# Designing a minibinder for ribosomal protein L14e

A proline sits in a loop between two helical stretches of the target, 50S ribosomal protein L14e from Bacillota. Leucines and alanines lie around it, with an aspartate toward one edge of the site.

Target: MEEYIGRIARSKAGRDKGGRFAIVGRADEAHVLIADGEAHRLAKPKKKKLMHLAFERARVEDIEALLALPGGVADAALRKALGQKEEGGIACPNQM

Starting binder, 63 residues: EAEETIKQIKKIYRKTKNAKKFYIKAIKILRVLRTVVTTKKQIKQYKKIAKIVIKLIKKKAQQ

Computed backbone of the complex, before any changes:
């Protein structure tokens, strides 16, 4: 369970399907706590079944240090970490 | 805020007996905090926090 903390995953089910999240805690054998610093902030992370998550190779570096920061600052750091992993920033030519 | 961040770092200082472990944890916290510092006010707050962290690192190393 602790080995999941800091991993990045996409939701495969529910209202948050397709969203990217960091694993920030353990709820039980089959569930983890996810957050993105936006819709699901660190003060109230969402409980999610492991079977409903698709894990990415990327991780949030220094997740324990991030979680040690006050909530507003930690949420901002989490948003940046999740945005940086996804963003090349290059629009597809067909969309311009 | 700066004050809450300082409180959390001091808590880690008290819980961490090994000087090297505290150093690593504290530097990682400063690294993460730096990623979200953008305004002049935040830079001033960051510098204040960094000064306190350095002081705590030196103090732990003397134990």
């Amino acid at each position: 369970m602790e080995e999941y903390i800091g991993r990045i995953a996409r939701s495969k089910a529910g209202r948050d399907k397709g969203g990217r999240f960091a694993i920030v805690g353990r709820a039980d054998e089959a569930h983890v706590l996810i957050a993105d610093g936006e819709a699901h902030r660190l003060a109230k992370p969402k409980k999610k079944k492991l079977m409903h998550l698709a894990f990415e190779r990327a991780r949030v570096e220094d997740i324990e240090a991030l979680l040690a920061l006050p909530g507003g600052v930690a949420d901002a750091a989490l948003r940046k970490a999740l945005g940086q992993k996804e963003e090349g920033g290059i629009a597809c030519p067909n969309q311009m | 805020e700066a004050e809450e961040t300082i409180k959390q770092i001091k808590k880690i200082y008290r819980k961490t007996k090994n000087a090297k472990k505290f150093y690593i944890k504290a530097i990682k916290i400063l690294r993460v905090l730096r990623t979200v510092v953008t305004t002049k006010k935040q830079i001033k707050q960051y510098k204040k926090i960094a000064k306190i962290v350095i002081k705590l690192i030196k103090k732990k190393a003397q134990q």

All structures and outcomes here are model predictions, and experiments might show otherwise.

At the start, the binder's helix 1 meets target Pro70. Its helix 2 runs from target Asp62 across Ala65, Leu66, Ala68 and Leu69 to Ala76, Ala77 and Lys80. Each step changes two binder residues in the parent, the best design so far.

## Helix 2 and the target's Asp62 edge

Q: Step 1 makes E4Q in helix 1 and V32L in helix 2. What happens?

A: The variant ranks far lower. In the parent, Glu4 rests against target Pro70, and Val32 against target Leu66 and Leu69. A longer leucine may crowd that fit, but the variant cannot be placed reliably, so the cause is uncertain.

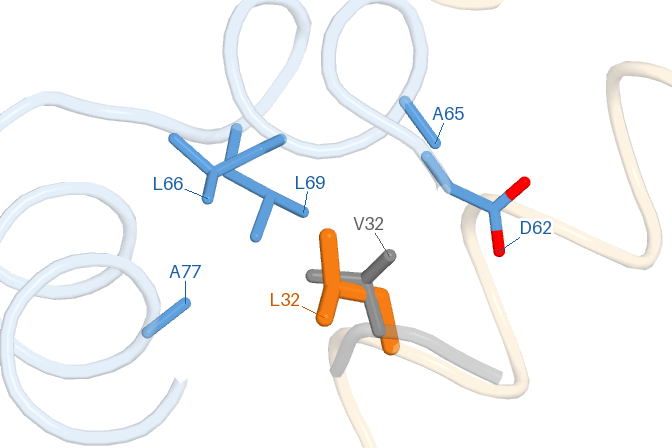
V32L near target Leu66 and Leu69, with the old side chain gray, the new one orange and target residues blue. Each close-up shows one of several predicted models, with close polar atoms joined by dashes; the text goes by what most predictions agree on, which may be fewer bonds.

Q: How do K28Y and I29L, neighbors in helix 2, fare?

A: They are predicted to bind far worse. Lys28 lies against target Asp62, and Ile29 covers target Ala65 and Ala68. Losing a positive charge and reshaping the branched side chain could both matter, though no dependable pose shows how.

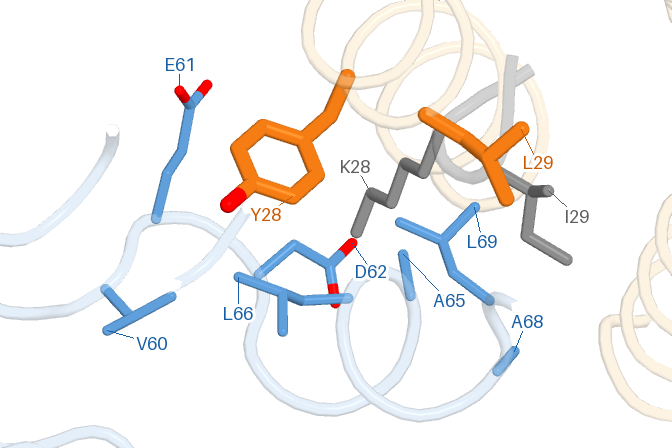
K28Y and I29L near target Asp62, Ala65 and Ala68.

Q: What about I12L in helix 1 with K28L?

A: This pair underperforms badly in silico. Position 12 loses its faint touch on target Ala68. Leu28 only grazes target Asp62 and Ala65, although Val32 gains contact with Ala65. An uncharged leucine is plausibly a poor neighbor for aspartate.

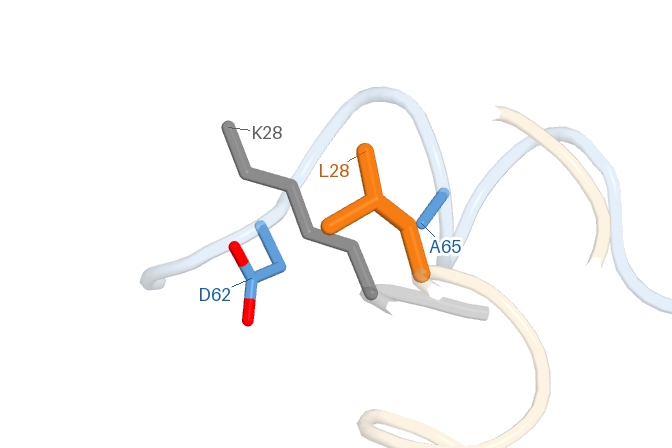
K28L beside target Asp62 and Ala65.

Q: What follows from two aromatic changes, E4F and R31Y?

A: The result is a much poorer predicted binder. Phe4 spreads over target Ala68, Leu69 and Pro70, but Tyr31 loses arginine's salt bridge to target Asp62. Binder Thr5 trades Pro70 for a hydrogen bond to the Ala68 backbone, and Lys28 leaves Asp62. The added nonpolar contact apparently cannot offset these losses.

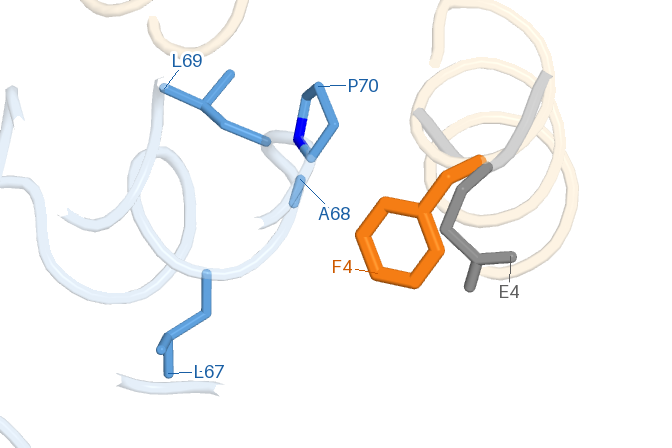
E4F near target Ala68, Leu69 and Pro70, with the old binder laid onto the new pose.

## The central patch and its flanks

Q: Step 5 combines Q8A in helix 1 with K58I in helix 3. How does it compare?

A: It is predicted to bind better and becomes the parent. Position 8 brushes target Ala68 before and after, while position 58 stays off the target, so the contacts do not explain the gain. Alanine favors helices and might steady helix 1, but neither change is tested alone.

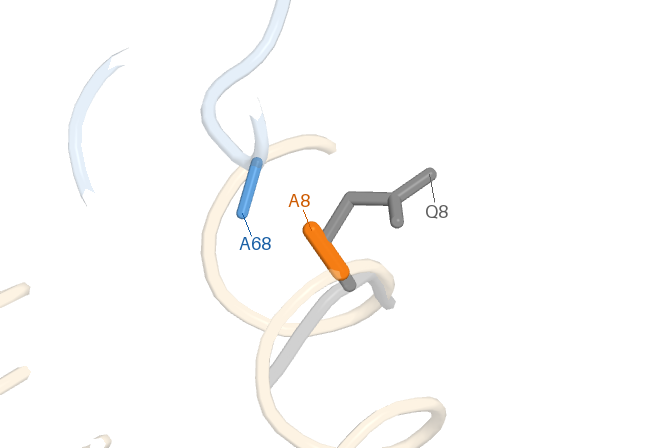
Q8A beside target Ala68.

Q: What do the loop changes E1N and T39I do?

A: They rank far lower, with no reliable placement. In the parent, Glu1 only skims target Val73 and Thr39 makes no lasting contact. Polar residues often cap helix ends, so an effect on the binder's fold is possible.

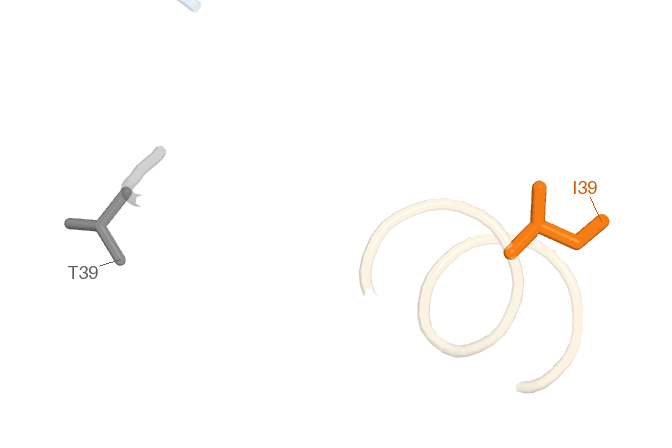
T39I with the variant laid onto the earlier design's pose, and no target residue close enough to draw.

Q: How does helix 2 take K28M and I29V?

A: The pair is expected to reduce affinity sharply. Met28 only brushes target Asp62 and Ala65, while Val29 keeps Ala65 and adds target Leu69. As with tyrosine and leucine, position 28 loses its charge, a plausible shared cause.

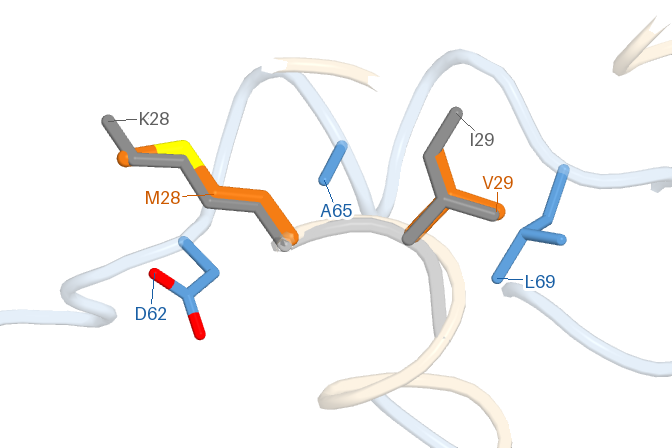
K28M and I29V near target Asp62, Ala65 and Leu69.

Q: What comes of R34L in helix 2 and T39V in the following loop?

A: The design ranks lower. Neither position engages the target before or after, leaving the contacts uninformative. Both changes put nonpolar groups where polar ones may suit the solvent better.

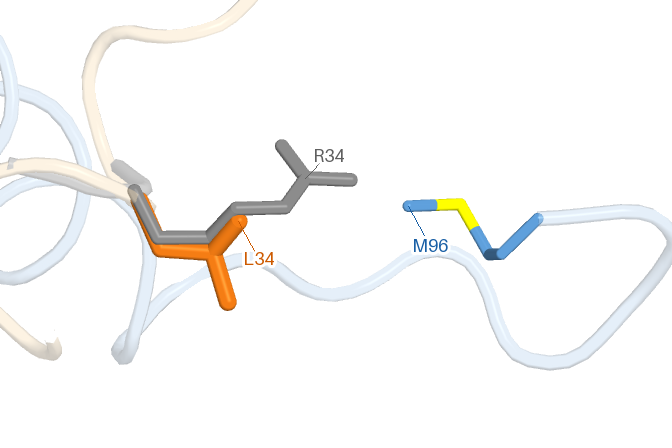
R34L with target Met96.

Q: And I29P with the loop change V37S?

A: Predicted binding is far worse, and the pose is unresolved. The parent's Ile29 sits against target Ala65, whereas Val37 has no stable contact. Proline lacks the backbone hydrogen a helix needs, so it probably distorts helix 2.

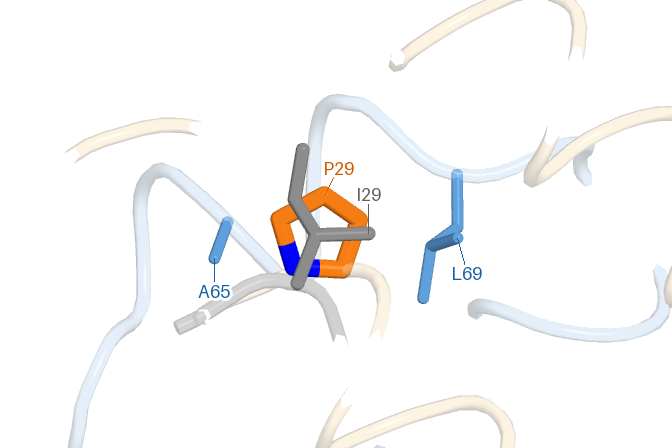
I29P near target Ala65 and Leu69, with the variant laid onto the earlier design's pose.

## Helix 1 and the target's Pro70 loop

Q: Step 10 makes A8Q and I12L. Where does it land?

A: It underperforms the parent in silico. Gln8 lightly touches target Ala68 and Pro70, and Leu12 again loses Ala68, which Ile29 picks up. This fits a preference for alanine at 8, isoleucine at 12, or both.

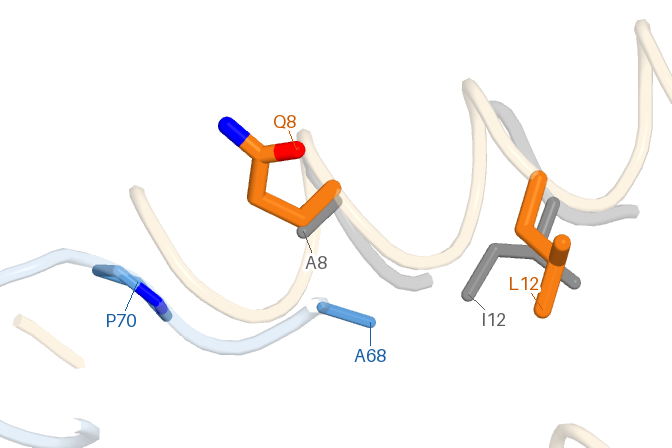
A8Q and I12L near target Ala68 and Pro70.

Q: What is the effect of E1M with A8L?

A: The variant is a poorer predicted binder. Met1 skims target Val73 as glutamate did. Leu8 exchanges alanine's light touch on target Ala68 for firmer contact with Leu69 and Pro70. Extra bulk may disturb how helix 1 sits, though E1M could be responsible.

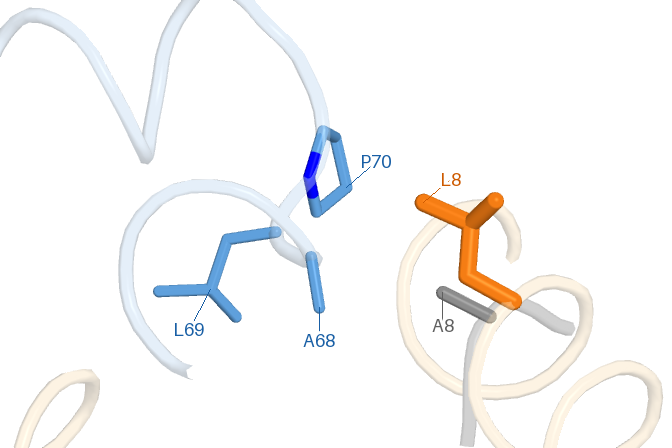
A8L near target Ala68, Leu69 and Pro70.

Q: How do T5F and V37W perform?

A: They rank far lower. Phe5 adds target Leu69 to threonine's contact with Pro70, and Trp37 just reaches target Val73. Binder Ala8 and Ile29 also gain contacts, so lost contact is not the explanation. The large rings may fit poorly.

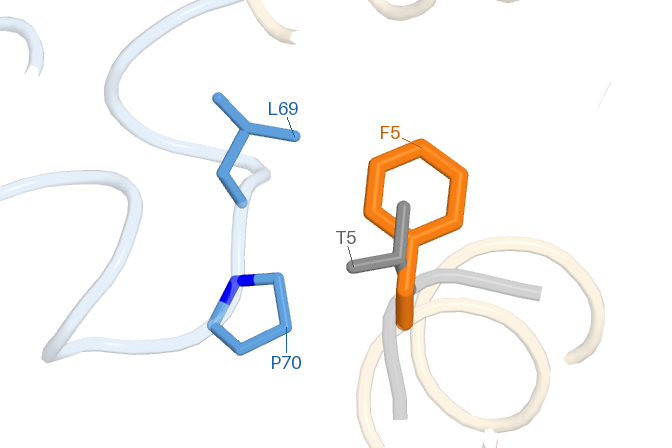
T5F beside target Leu69 and Pro70.

Q: What about V36A, at the end of helix 2, with the loop change T38W?

A: These are predicted to bind far worse. Val36 nestles against target Ala76 and Ala77, whereas Ala36 only grazes them and Val73. Position 38 stays out of contact. Against such small target side chains, the binder probably has to supply the bulk.

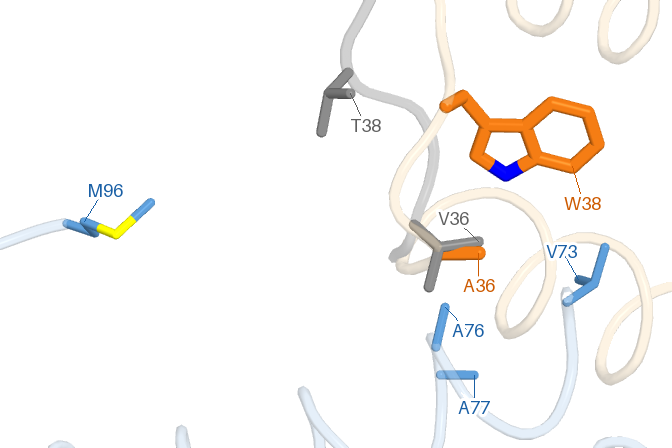
V36A and T38W near target Val73, Ala76, Ala77 and Met96.

Q: Step 14 tries E4A and T5V. What results?

A: It outperforms the parent in silico and replaces it. Ala4 keeps the contact with target Pro70, and Val5 touches both Pro70 and Leu69. Valine has threonine's shape with a methyl for the hydroxyl, while alanine removes a charge. Both plausibly suit this nonpolar loop, and their contributions cannot be separated.

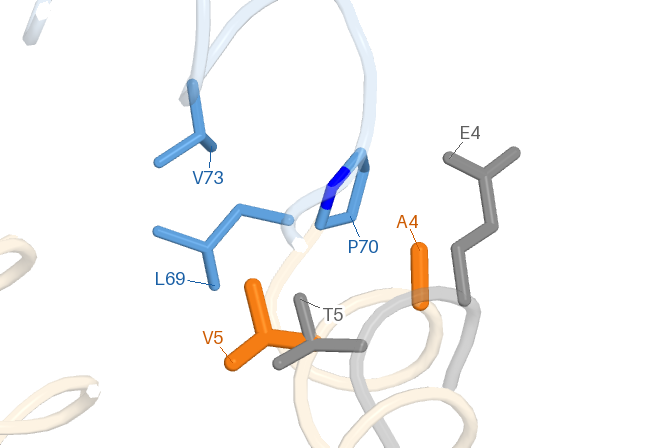
E4A and T5V near target Leu69, Pro70 and Val73.

## The outer positions and the face of helix 2

Q: How does E1S do alongside Y46F in helix 3?

A: It ranks far lower, and no trustworthy pose emerges. Neither Glu1 nor Tyr46 holds the target in this parent, so the contacts offer no explanation.

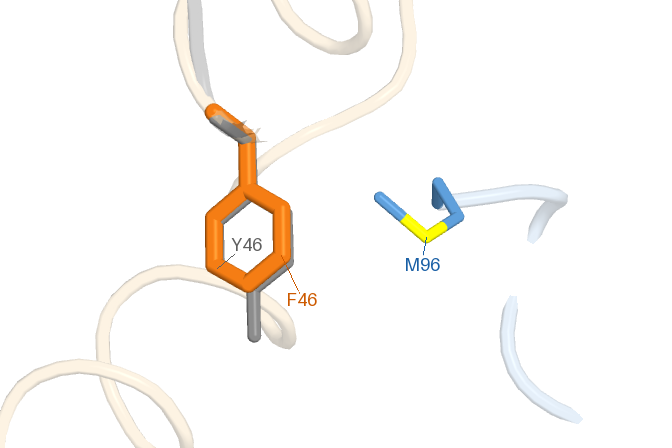
Y46F near target Met96, with the variant laid onto the earlier design's pose.

Q: What happens with K28R and Y46M?

A: Predicted binding is about the same, and the parent stays. Arg28 lies against target Asp62 as lysine did, and Met46 remains off the target. Of the replacements at 28, only this one keeps the charge and only this one holds its rank, suggesting that charge matters.

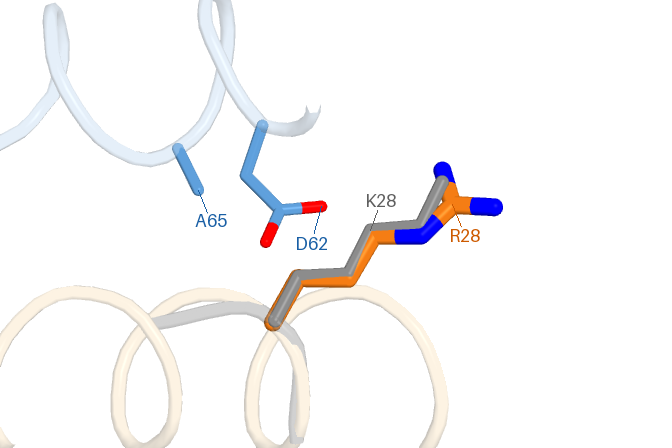
K28R beside target Asp62 and Ala65.

Q: Step 17 pairs I12D with R31L. How does it rank?

A: Far lower. Asp12 loses the light touch on target Ala68, and Leu31 gives up the salt bridge to target Asp62. Binder Lys28 takes over the bridge, but Leu33 loses target Leu69. Together with R31Y, this suggests that Arg31 is hard to replace, though a charge at 12 may also hurt.

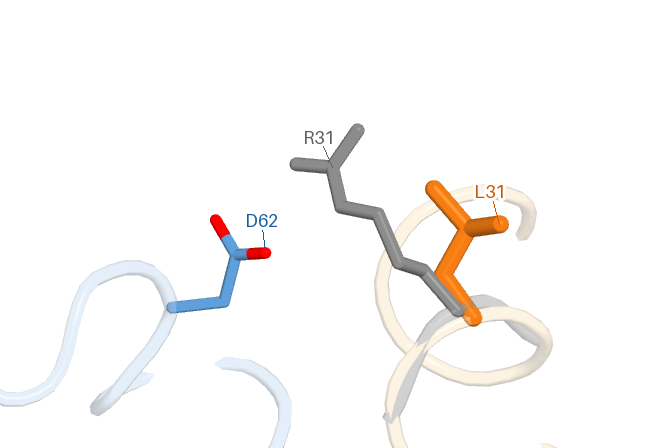
R31L beside target Asp62.

Q: What do K17P, in a loop, and L33A, in helix 2, bring?

A: They are expected to reduce affinity greatly. Position 17 stays clear of the target. Leu33 presses against target Leu69, which alanine hardly reaches, probably leaving a gap. Binder Thr35 gains a backbone hydrogen bond to target Lys80, without rescuing the design.

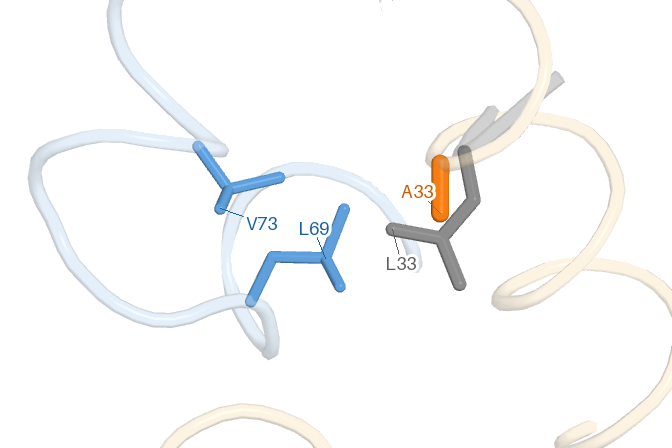
L33A near target Leu69 and Val73.

Q: And L33A with K7N in helix 1?

A: This too is a much poorer predicted binder. Position 7 has no lasting contact either way, and Ala33 again falls short of target Leu69. The Thr35 bond reappears, Lys28 bridges to target Asp62, and Ile29 reaches target Ala68. Two large drops with different partners point to L33A as the likely cause.

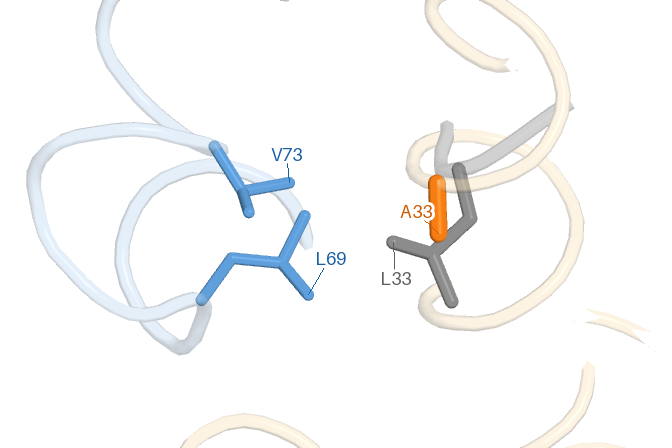
L33A, from the K7N variant, near target Leu69 and Val73.

## The whole interface

The best design comes from step 14 and carries E4A, T5V, Q8A and K58I. It ranks higher than the start, with a confidently predicted interface.

Final binder: EAEAVIKAIKKIYRKTKNAKKFYIKAIKILRVLRTVVTTKKQIKQYKKIAKIVIKLIIKKAQQ

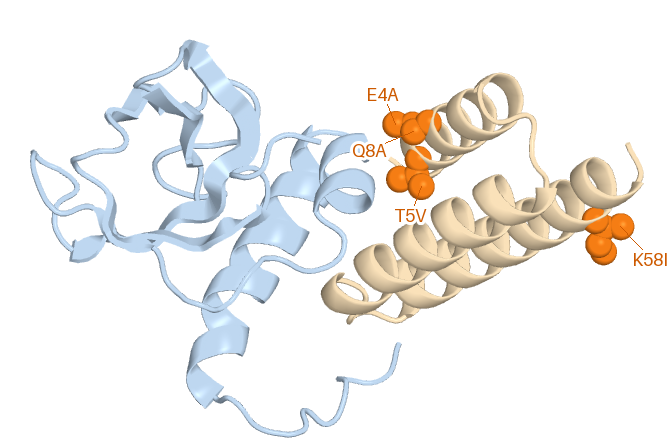
The final complex, with the target pale blue, the binder pale orange and side chains that differ from the start as orange spheres.

Because the changes come in pairs, each position's preference is an inference. The predictions favor a nonpolar center of aliphatic binder residues: Ile29 on target Ala65, Val32 on Leu66 and Leu69, Leu33 on Leu69, and Val36 on Ala76 and Ala77. At the target's Pro70 loop they favor compact nonpolar side chains, Ala4 and Val5, with Ala8 nearby. Opposite target Asp62 they favor positive charge, from Arg31 and from lysine or arginine at 28.

They disfavor shrinking binder positions 33 or 36, removing the charge at 28 or 31, and putting proline in helix 2. Aromatic rings at 4 or 5 add contact, yet appear only in designs predicted to bind far worse. Against this target, matching size and charge appears to count for more than touching additional surface.